The target is an HTH-type FeoC domain-containing transcriptional regulator from Pseudomonadota.

Target sequence: MTPSELRDYLKQHHQASLADLAIHFNSDPQAVKAAMHTWIRKGMASETAASSGCAKGCCECKPENITVYRWLS

Starting minibinder: MSKKEIKQRIDNQMWYINQQRDKNPDKISPEMEKKLDELDDEAIYLLDVLEETDDEEERNKAFEKYQKHYEKVIAELNN

The predicted pose of the binder on its target:
Amino acid sequence: MTPSELRDYLKQHHQASLADLAIHFNSDPQAVKAAMHTWIRKGMASETAASSGCAKGCCECKPENITVYRWLS
Amino acid sequence: MSKKEIKQRIDNQMWYINQQRDKNPDKISPEMEKKLDELDDEAIYLLDVLEETDDEEERNKAFEKYQKHYEKVIAELNN
Repeated sequence: MTPSELRDYLKQHHQASLADLAIHFNSDPQAVKAAMHTWIRKGMASETAASSGCAKGCCECKPENITVYRWLS
Repeated sequence: MSKKEIKQRIDNQMWYINQQRDKNPDKISPEMEKKLDELDDEAIYLLDVLEETDDEEERNKAFEKYQKHYEKVIAELNN
């Protein structure tokens, strides 16, 4: 899994959760988050916590399940 | 160089820069961060060139320009 692979995937799918990306690329969620940092820093992608139905403190609210990436172009 | 090889080189070098940001933040002055950010812009431009053209000479020329700049900045970072 590489930064350019994440770019290509998100350009095609427009949106994916951190968990979905980690599963798709068979990679650790922290590695995916690190690779997304360039795209977030450059404003080419956004990182948001899913707010509906999943608040902090819920046992289903693992960071990878609530983190959503969107490609902004 | 092939499109795949250039893309792999870009990915490796972007990873290295991010690694330096994470592991050695104290080495990265605001001025150095600006230089690293310029390298990221050049890398992104090069990825766009790879998508837009199959002209091997054009992409090799763009890659060589980026690679020389990358090497200069990294030498400064490590010095």

All structures and binding effects here are computed rather than measured, and they may be mistaken.

Trial 1 puts alanine in place of Lys68, a residue of the binder's third helix with no lasting target contact. Predicted affinity is logged as maintained. Alanine makes no contact either, which probably explains the indifference, although binder Trp15 slips off target Pro3. The starting design remains the reference.

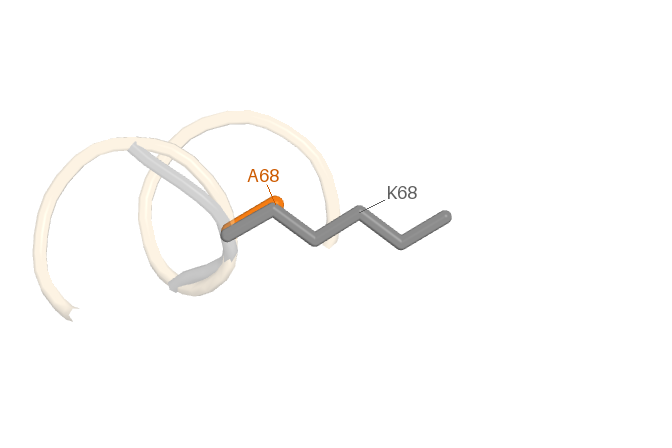
Alanine in place of Lys68, with the old side chain gray and the new one orange; target residues, blue in these close-ups, are too distant to appear. Here and below, any dashes link polar atoms that lie close in one sampled model; the text goes by what most predictions agree on, which may be fewer bonds.

Trial 2 puts arginine in place of binder Lys7, alanine in place of Ile10 and leucine in place of Glu33. Lys7 and Glu33 form salt bridges with target Asp8 and Arg41 respectively, while Ile10 has no stable partner. Predicted affinity goes up, and this becomes the reference. Both bridges disappear: the new arginine only grazes target Ser4, and the other replacements make no lasting contact. However, binder Asn18 gains a hydrogen bond to the backbone of target Ala34, and binder Asp22 one to target His37. The first helix may sit better, though no single edit can be credited.

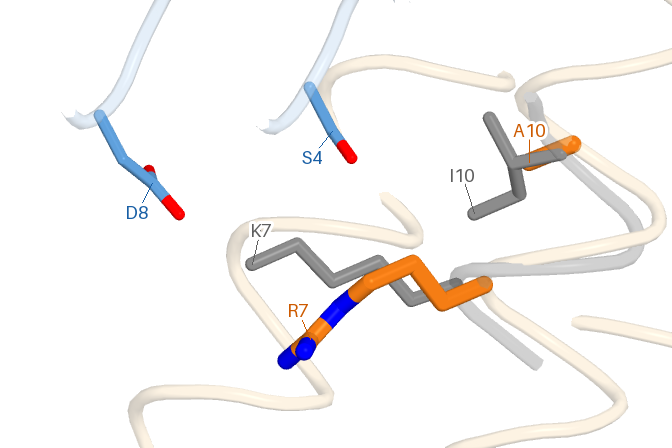
Arginine in place of Lys7 and alanine in place of Ile10, with target Ser4 and Asp8.

Trial 3 puts lysine in place of binder Arg7, threonine in place of Asp40 and glycine in place of Asp48. Arg7 grazes target Ser4, Asp40 pairs with target Arg41 and rests against Lys42, and Asp48 pairs with target Arg7. The prediction flags a large affinity loss. Lysine reaches target Asp8 but approaches the like-charged target Arg7, and the salt bridges from positions 40 and 48 vanish. Removing acids opposite a basic surface is a plausible cause, and glycine may also destabilize the helix.

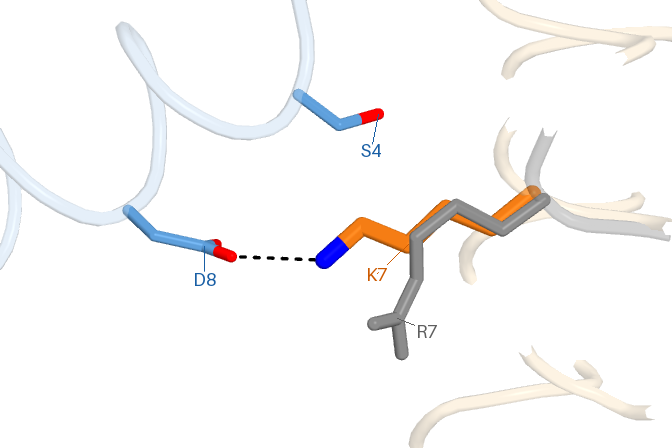
Lysine in place of Arg7, with target Ser4 and Asp8.

Trial 4 puts phenylalanine in place of binder Leu47, which lies against target Ser4 and Arg7. Introduced into the binder, it compromises predicted affinity. The ring keeps Ser4 but trades Arg7 for Trp39 on the target, while binder Asp22 and Asp40 lose their links to target His37 and Arg41. The extra bulk may disturb how the helices sit.

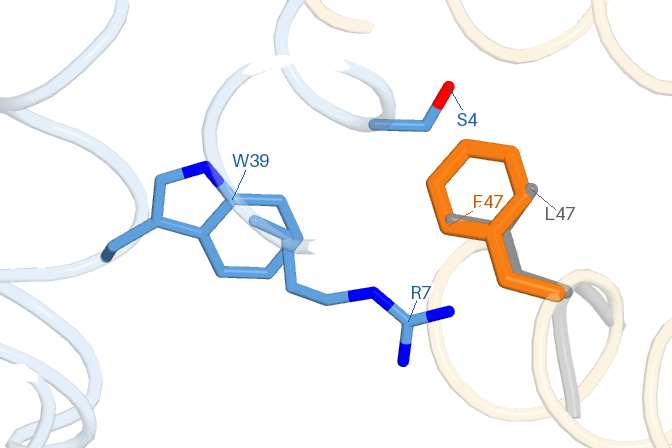
Phenylalanine in place of Leu47, with target Ser4, Arg7 and Trp39.

Trial 5 puts methionine in place of binder Trp15 and glutamate in place of Asp40. Trp15 covers target Pro3, Ala31, Ala34 and Ala35, and Asp40 pairs with target Arg41 while touching Lys42. With these edits, the target is predicted to be engaged better, and both carry forward. Methionine touches only Pro3, whereas glutamate forms salt bridges with both Arg41 and Lys42. The longer acid's reach could explain the gain, but neither edit is tested alone.

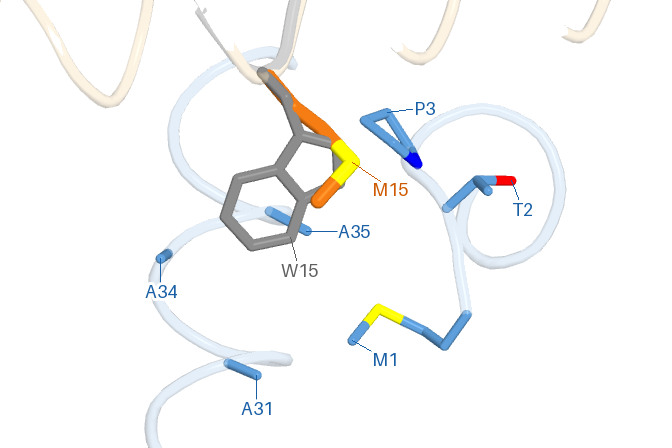
Methionine in place of Trp15, with target Pro3, Ala31, Ala34 and Ala35.

Trial 6 puts lysine in place of binder Arg7, which now rests against target Ser4. Computed affinity is maintained, and the reference stands. Lysine keeps that contact and adds a salt bridge to target Asp8. The bridge seems to be worth little, perhaps because water competes for both charges.

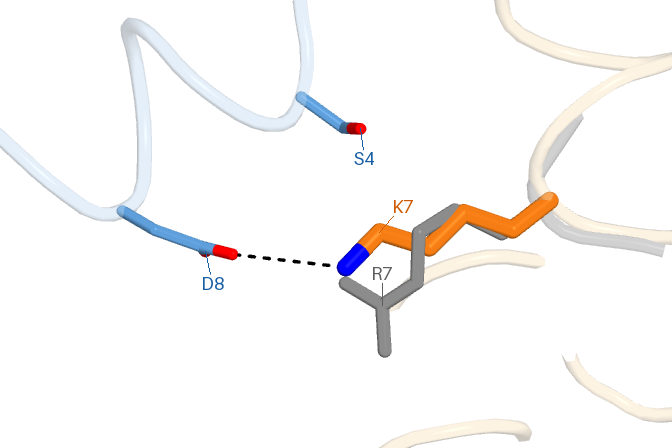
Lysine in place of Arg7, beside target Ser4 and Asp8.

Trial 7 puts lysine in place of binder Arg7, alanine in place of Asp37 and isoleucine in place of Glu40. Arg7 touches target Ser4, Asp37 has a backbone hydrogen bond with target Lys42, and Glu40 bridges target Arg41 and Lys42. Predicted affinity drops sharply, and the binder cannot be placed reliably. Since the lysine alone is neutral, suspicion falls on the loss of the acids facing the target's basic pair.

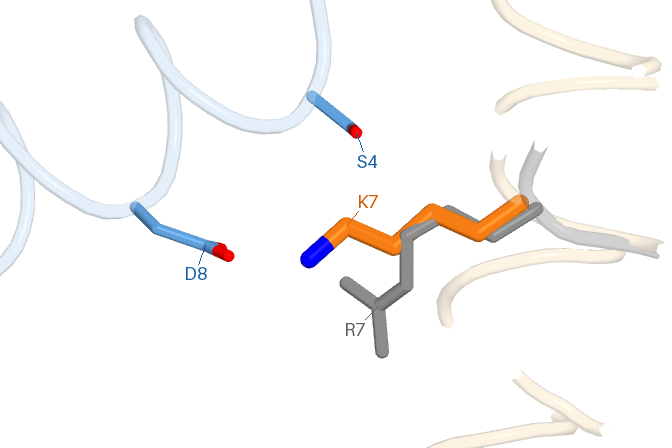
Lysine in place of Arg7, with the variant laid onto the earlier design's pose near target Ser4 and Asp8.

Trial 8 puts glutamate in place of binder Arg21, glutamate in place of Asp37 and tryptophan in place of Ile44. Arg21 lies against target Arg41 despite their like charges, Asp37 hydrogen-bonds with target Lys42, and Ile44 nestles among target Trp39, Lys42 and Met44. The edits are flagged for a large predicted loss, with no trustworthy binding arrangement. Tryptophan may be too big for the space isoleucine fills, but the three effects cannot be separated.

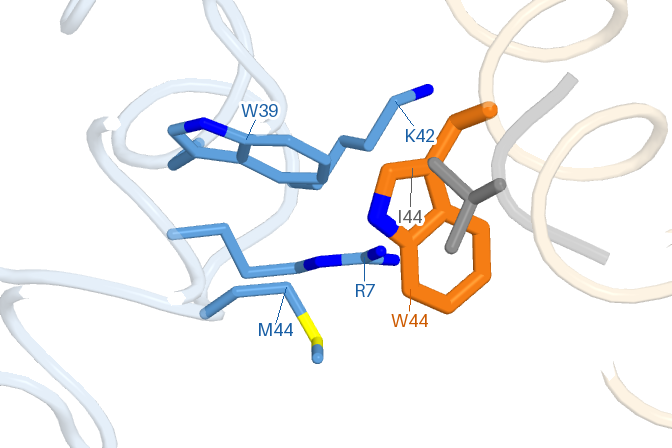
Tryptophan in place of Ile44, with target Arg7, Trp39, Lys42 and Met44.

Trial 9 puts arginine in place of Glu58, which sits in the binder's third helix without a lasting target contact. The edit improves modelled affinity and joins the reference. Arginine finds no partner on the target either, so the contacts do not explain the gain.

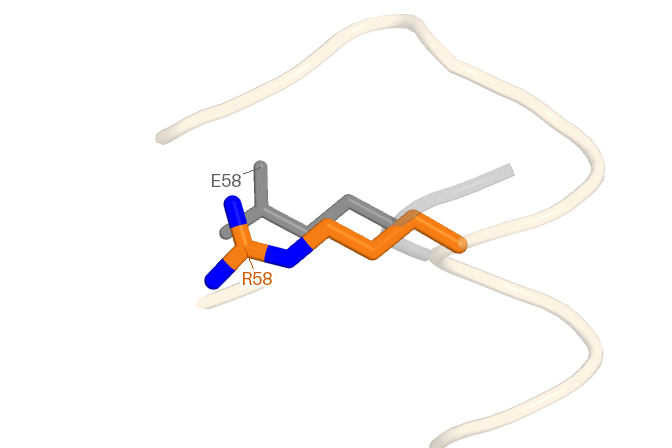
Arginine in place of Glu58, with no target residue near enough to draw.

Trial 10 puts valine in place of Gln13, a residue of the binder's first helix that does not consistently touch the target. With valine there, predicted engagement is better, and this becomes the reference. Valine also stays off the target, but neighboring Met14 settles against target Thr38 and Trp39, and binder Glu40 reaches Thr38 too. The benefit is probably indirect, through a small adjustment in how the helices are presented.

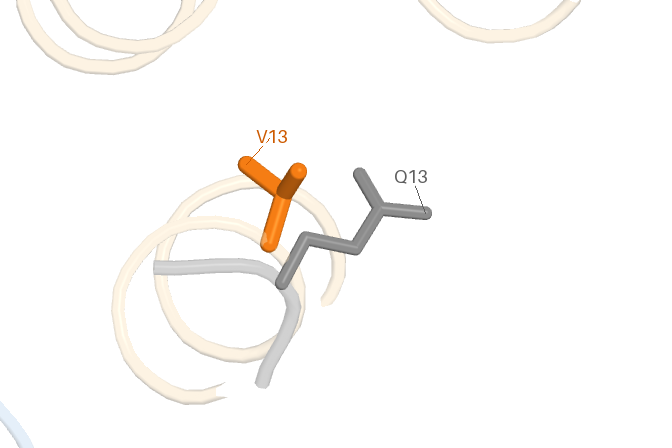
Valine in place of Gln13, with no target residue close enough to show.

Trial 11 puts tyrosine in place of binder Arg7, isoleucine in place of Asp11 and asparagine in place of Asp22. Arg7 now bonds to target Ser4 and Asp8, Asp11 hydrogen-bonds to target Thr2 and Ser4 while touching Pro3, and Asp22 hydrogen-bonds to target His37. Predicted affinity is logged as much worse. The binder shifts: tyrosine meets target Met1, isoleucine only brushes Met1 and Ala31, and asparagine has no partner. Binder Met14 also leaves target Thr38 and Trp39. The lost polar bonds probably held the first helix in register.

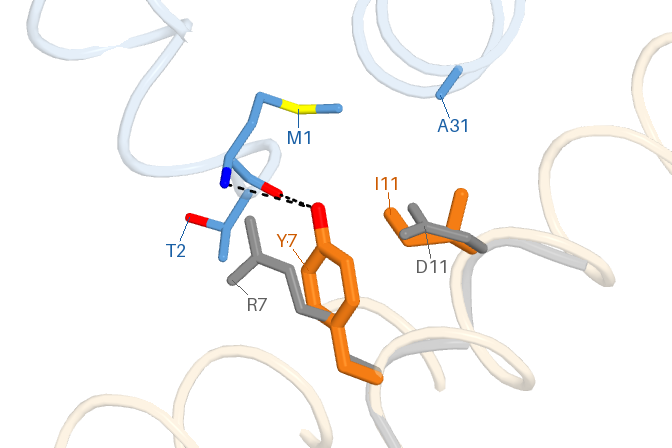
Isoleucine in place of Asp11 and tyrosine in place of Arg7, with the old binder laid onto the new pose beside target Met1, Thr2 and Ala31.

Trial 12 puts glutamate in place of binder Asp11, which touches target Pro3 and hydrogen-bonds to Thr2 and Ser4, including the Ser4 backbone. Computed affinity goes down. Glutamate keeps the hydrogen bonds but loses Pro3, and binder Arg7 lets go of target Ser4 and Asp8. The start of a helix, as here on the target, offers free backbone NH groups that suit an acid, but the longer side chain seems to fit less closely.

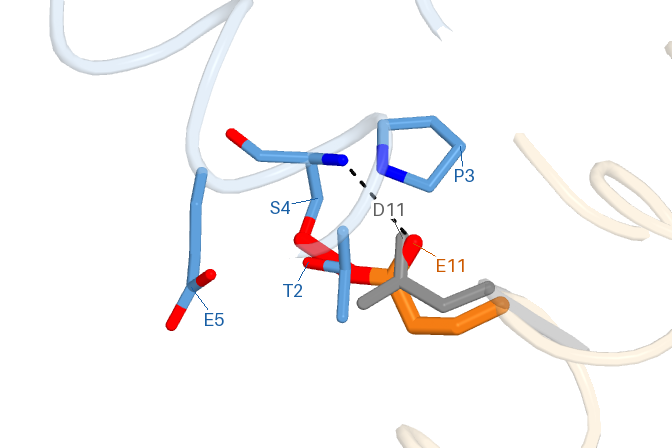
Glutamate in place of Asp11, with target Thr2, Pro3, Ser4 and Glu5.

Trial 13 puts phenylalanine in place of binder Leu47, now on the updated reference, where leucine still touches target Ser4 and Arg7. The prediction flags a large loss. The ring contacts only Ser4, while binder Met14 loses target Thr38 and binder Asn18 loses its bond to the backbone of target Ala34. As in trial 4, the ring appears to unsettle contacts well beyond its own site.

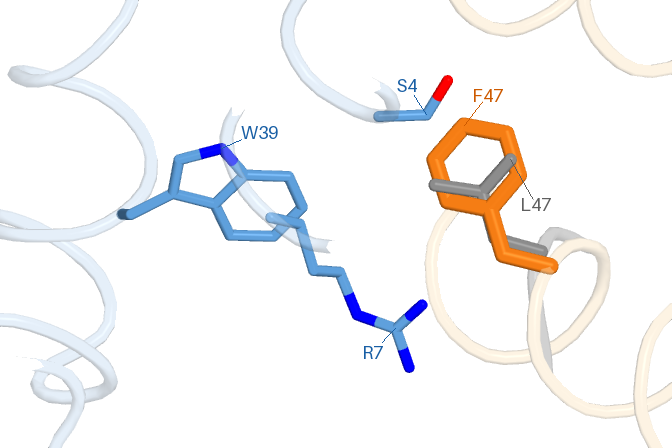
Phenylalanine in place of Leu47, near target Ser4, Arg7 and Trp39.

Trial 14 puts tryptophan in place of binder Asp11, the hydrogen-bond partner of target Thr2 and Ser4. Once introduced, it severely compromises predicted affinity. The binder moves, and the ring spreads over target Met1, Thr2, Pro3, Ala31 and Ala35 without the aspartate's hydrogen bonds. Broad nonpolar contact apparently cannot substitute for that precise polar fit.

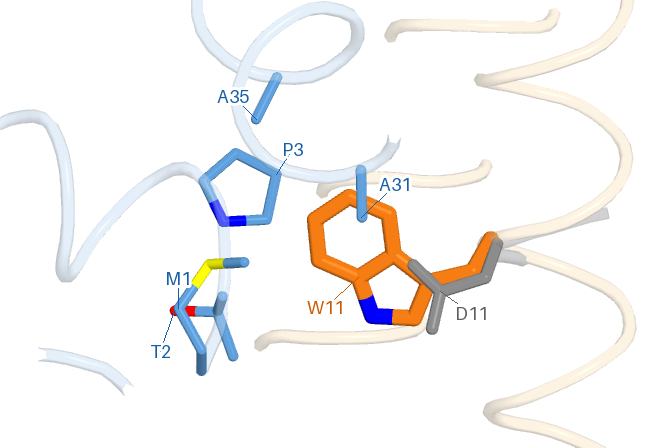
Tryptophan in place of Asp11, with the old binder laid onto the new pose beside target Met1, Thr2, Pro3, Ala31 and Ala35.

Trial 15 puts tyrosine in place of the same Asp11, which sits against target Thr2, Pro3 and Ser4. With tyrosine there, the target is predicted to be engaged far worse. The binder docks differently, with the ring against target Met1 and Ala31 and a hydrogen bond to the Met1 backbone. Tyrosine is probably too long, and lacks the charge, to cap the target's helix as aspartate does.

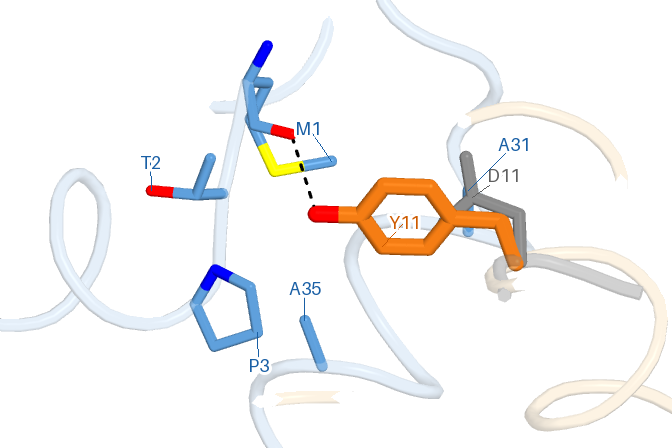
Tyrosine in place of Asp11, with the old binder laid onto the new pose near target Met1, Thr2, Pro3, Ala31 and Ala35.

Trial 16 puts glutamate in place of binder Asp48, the salt-bridge partner of target Arg7. Predicted affinity is maintained, and aspartate stays. Glutamate only skims that arginine, while binder Leu47 gains contact with target Trp39. Either the new packing compensates or a nearby negative charge is enough.

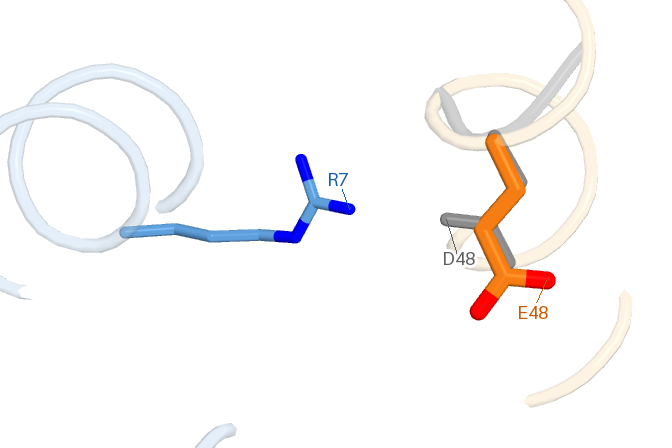
Glutamate in place of Asp48, with target Arg7.

Trial 17 puts glutamate in place of binder Asp37, phenylalanine in place of Glu40 and serine in place of Asp41. All three original residues engage target Lys42, and Glu40 also reaches target Thr38 and Arg41. Modelled affinity falls steeply, and no dependable placement emerges. Stripping the salt-bridging acids from positions 40 and 41 is a likely cause, though the ring's bulk or the edit at 37 may contribute.

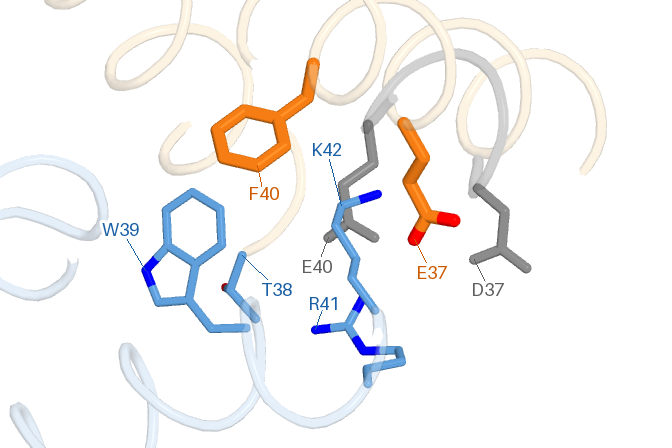
Phenylalanine in place of Glu40 and glutamate in place of Asp37, with target Thr38, Trp39, Arg41 and Lys42.

Trial 18 puts lysine in place of binder Arg7, which in this reference hydrogen-bonds to target Ser4 and pairs with Asp8. The prediction flags no real change, so arginine stays. Lysine gives up the hydrogen bond but keeps the salt bridge and still rests on Ser4. Either long basic side chain seems to serve.

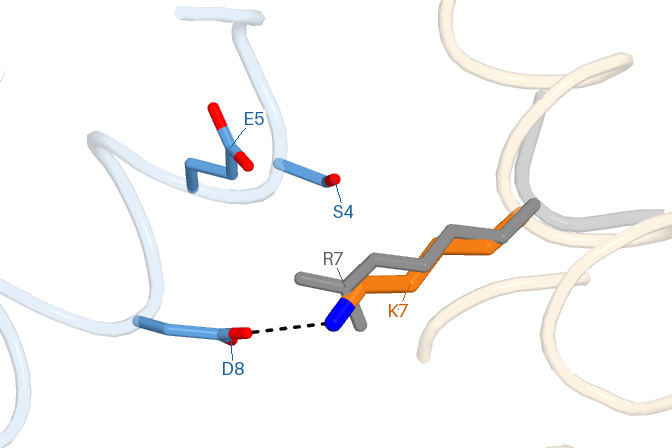
Lysine in place of Arg7, with target Ser4, Glu5 and Asp8.

Trial 19 puts phenylalanine in place of binder Met14, glutamate in place of Asp41 and aspartate in place of Glu51. Met14 lies against target Pro3, Thr38 and Trp39, Asp41 pairs with target Lys42, and Glu51 pairs with target Arg7 and Lys11. Introduced together, the edits conserve predicted affinity and are not adopted. Each replacement keeps its predecessor's partners, probably because each preserves the nonpolar or acidic character of its position.

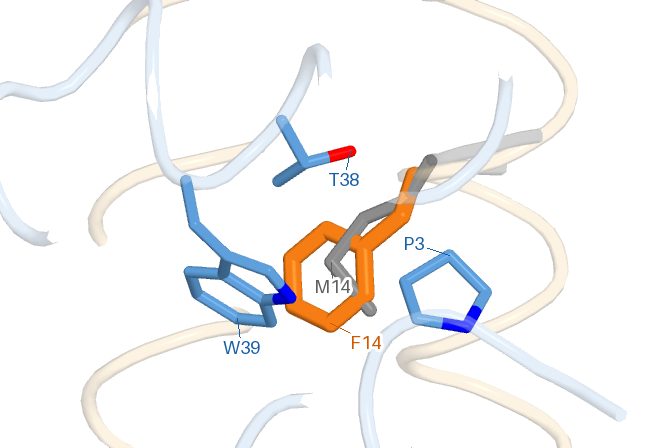
Phenylalanine in place of Met14, with target Pro3, Thr38 and Trp39.

The best design overall is the reference from trial 10, which has a confidently modelled interface and is predicted to bind far better than the start. It carries Arg7, Ala10, Val13, Met15, Leu33, Glu40 and Arg58.

Final sequence: MSKKEIRQRADNVMMYINQQRDKNPDKISPEMLKKLDELEDEAIYLLDVLEETDDEERRNKAFEKYQKHYEKVIAELNN

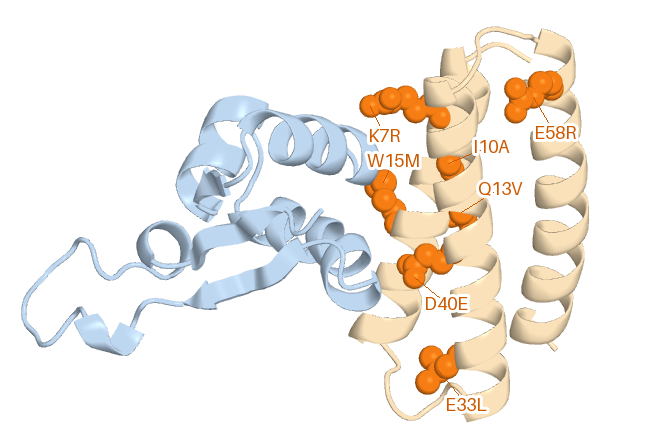
The final complex, with the target pale blue, the binder pale orange and side chains that differ from the start as orange spheres.

For this target, the predictions favor a binder that grips with polar and acidic side chains around a modest nonpolar core. On the binder's first helix, position 11 wants aspartate against target Thr2 and Ser4; even glutamate falls short, and aromatic residues displace the binder. Position 7 accepts arginine or lysine. Position 14 suits a nonpolar side chain against target Pro3, Thr38 and Trp39, and methionine suffices at 15. Binder Asn18 and Asp22 add hydrogen bonds around target Ala34, His37 and Thr38.

On the second helix, the predictions favor acids at 37, 40 and 41 facing target Arg41 and Lys42, and at 48 and 51 facing target Arg7 and Lys11, although this evidence comes mostly from combined edits. Between these groups, binder Ile44 and Leu47 supply medium-sized aliphatic packing. The edits to avoid are phenylalanine at 47, any of the tested replacements for Asp11, removal of several acids at once and, less certainly, tryptophan at 44. Positions off the interface also deserve attention, since valine at 13 and arginine at 58 each improve predicted affinity without a lasting target contact.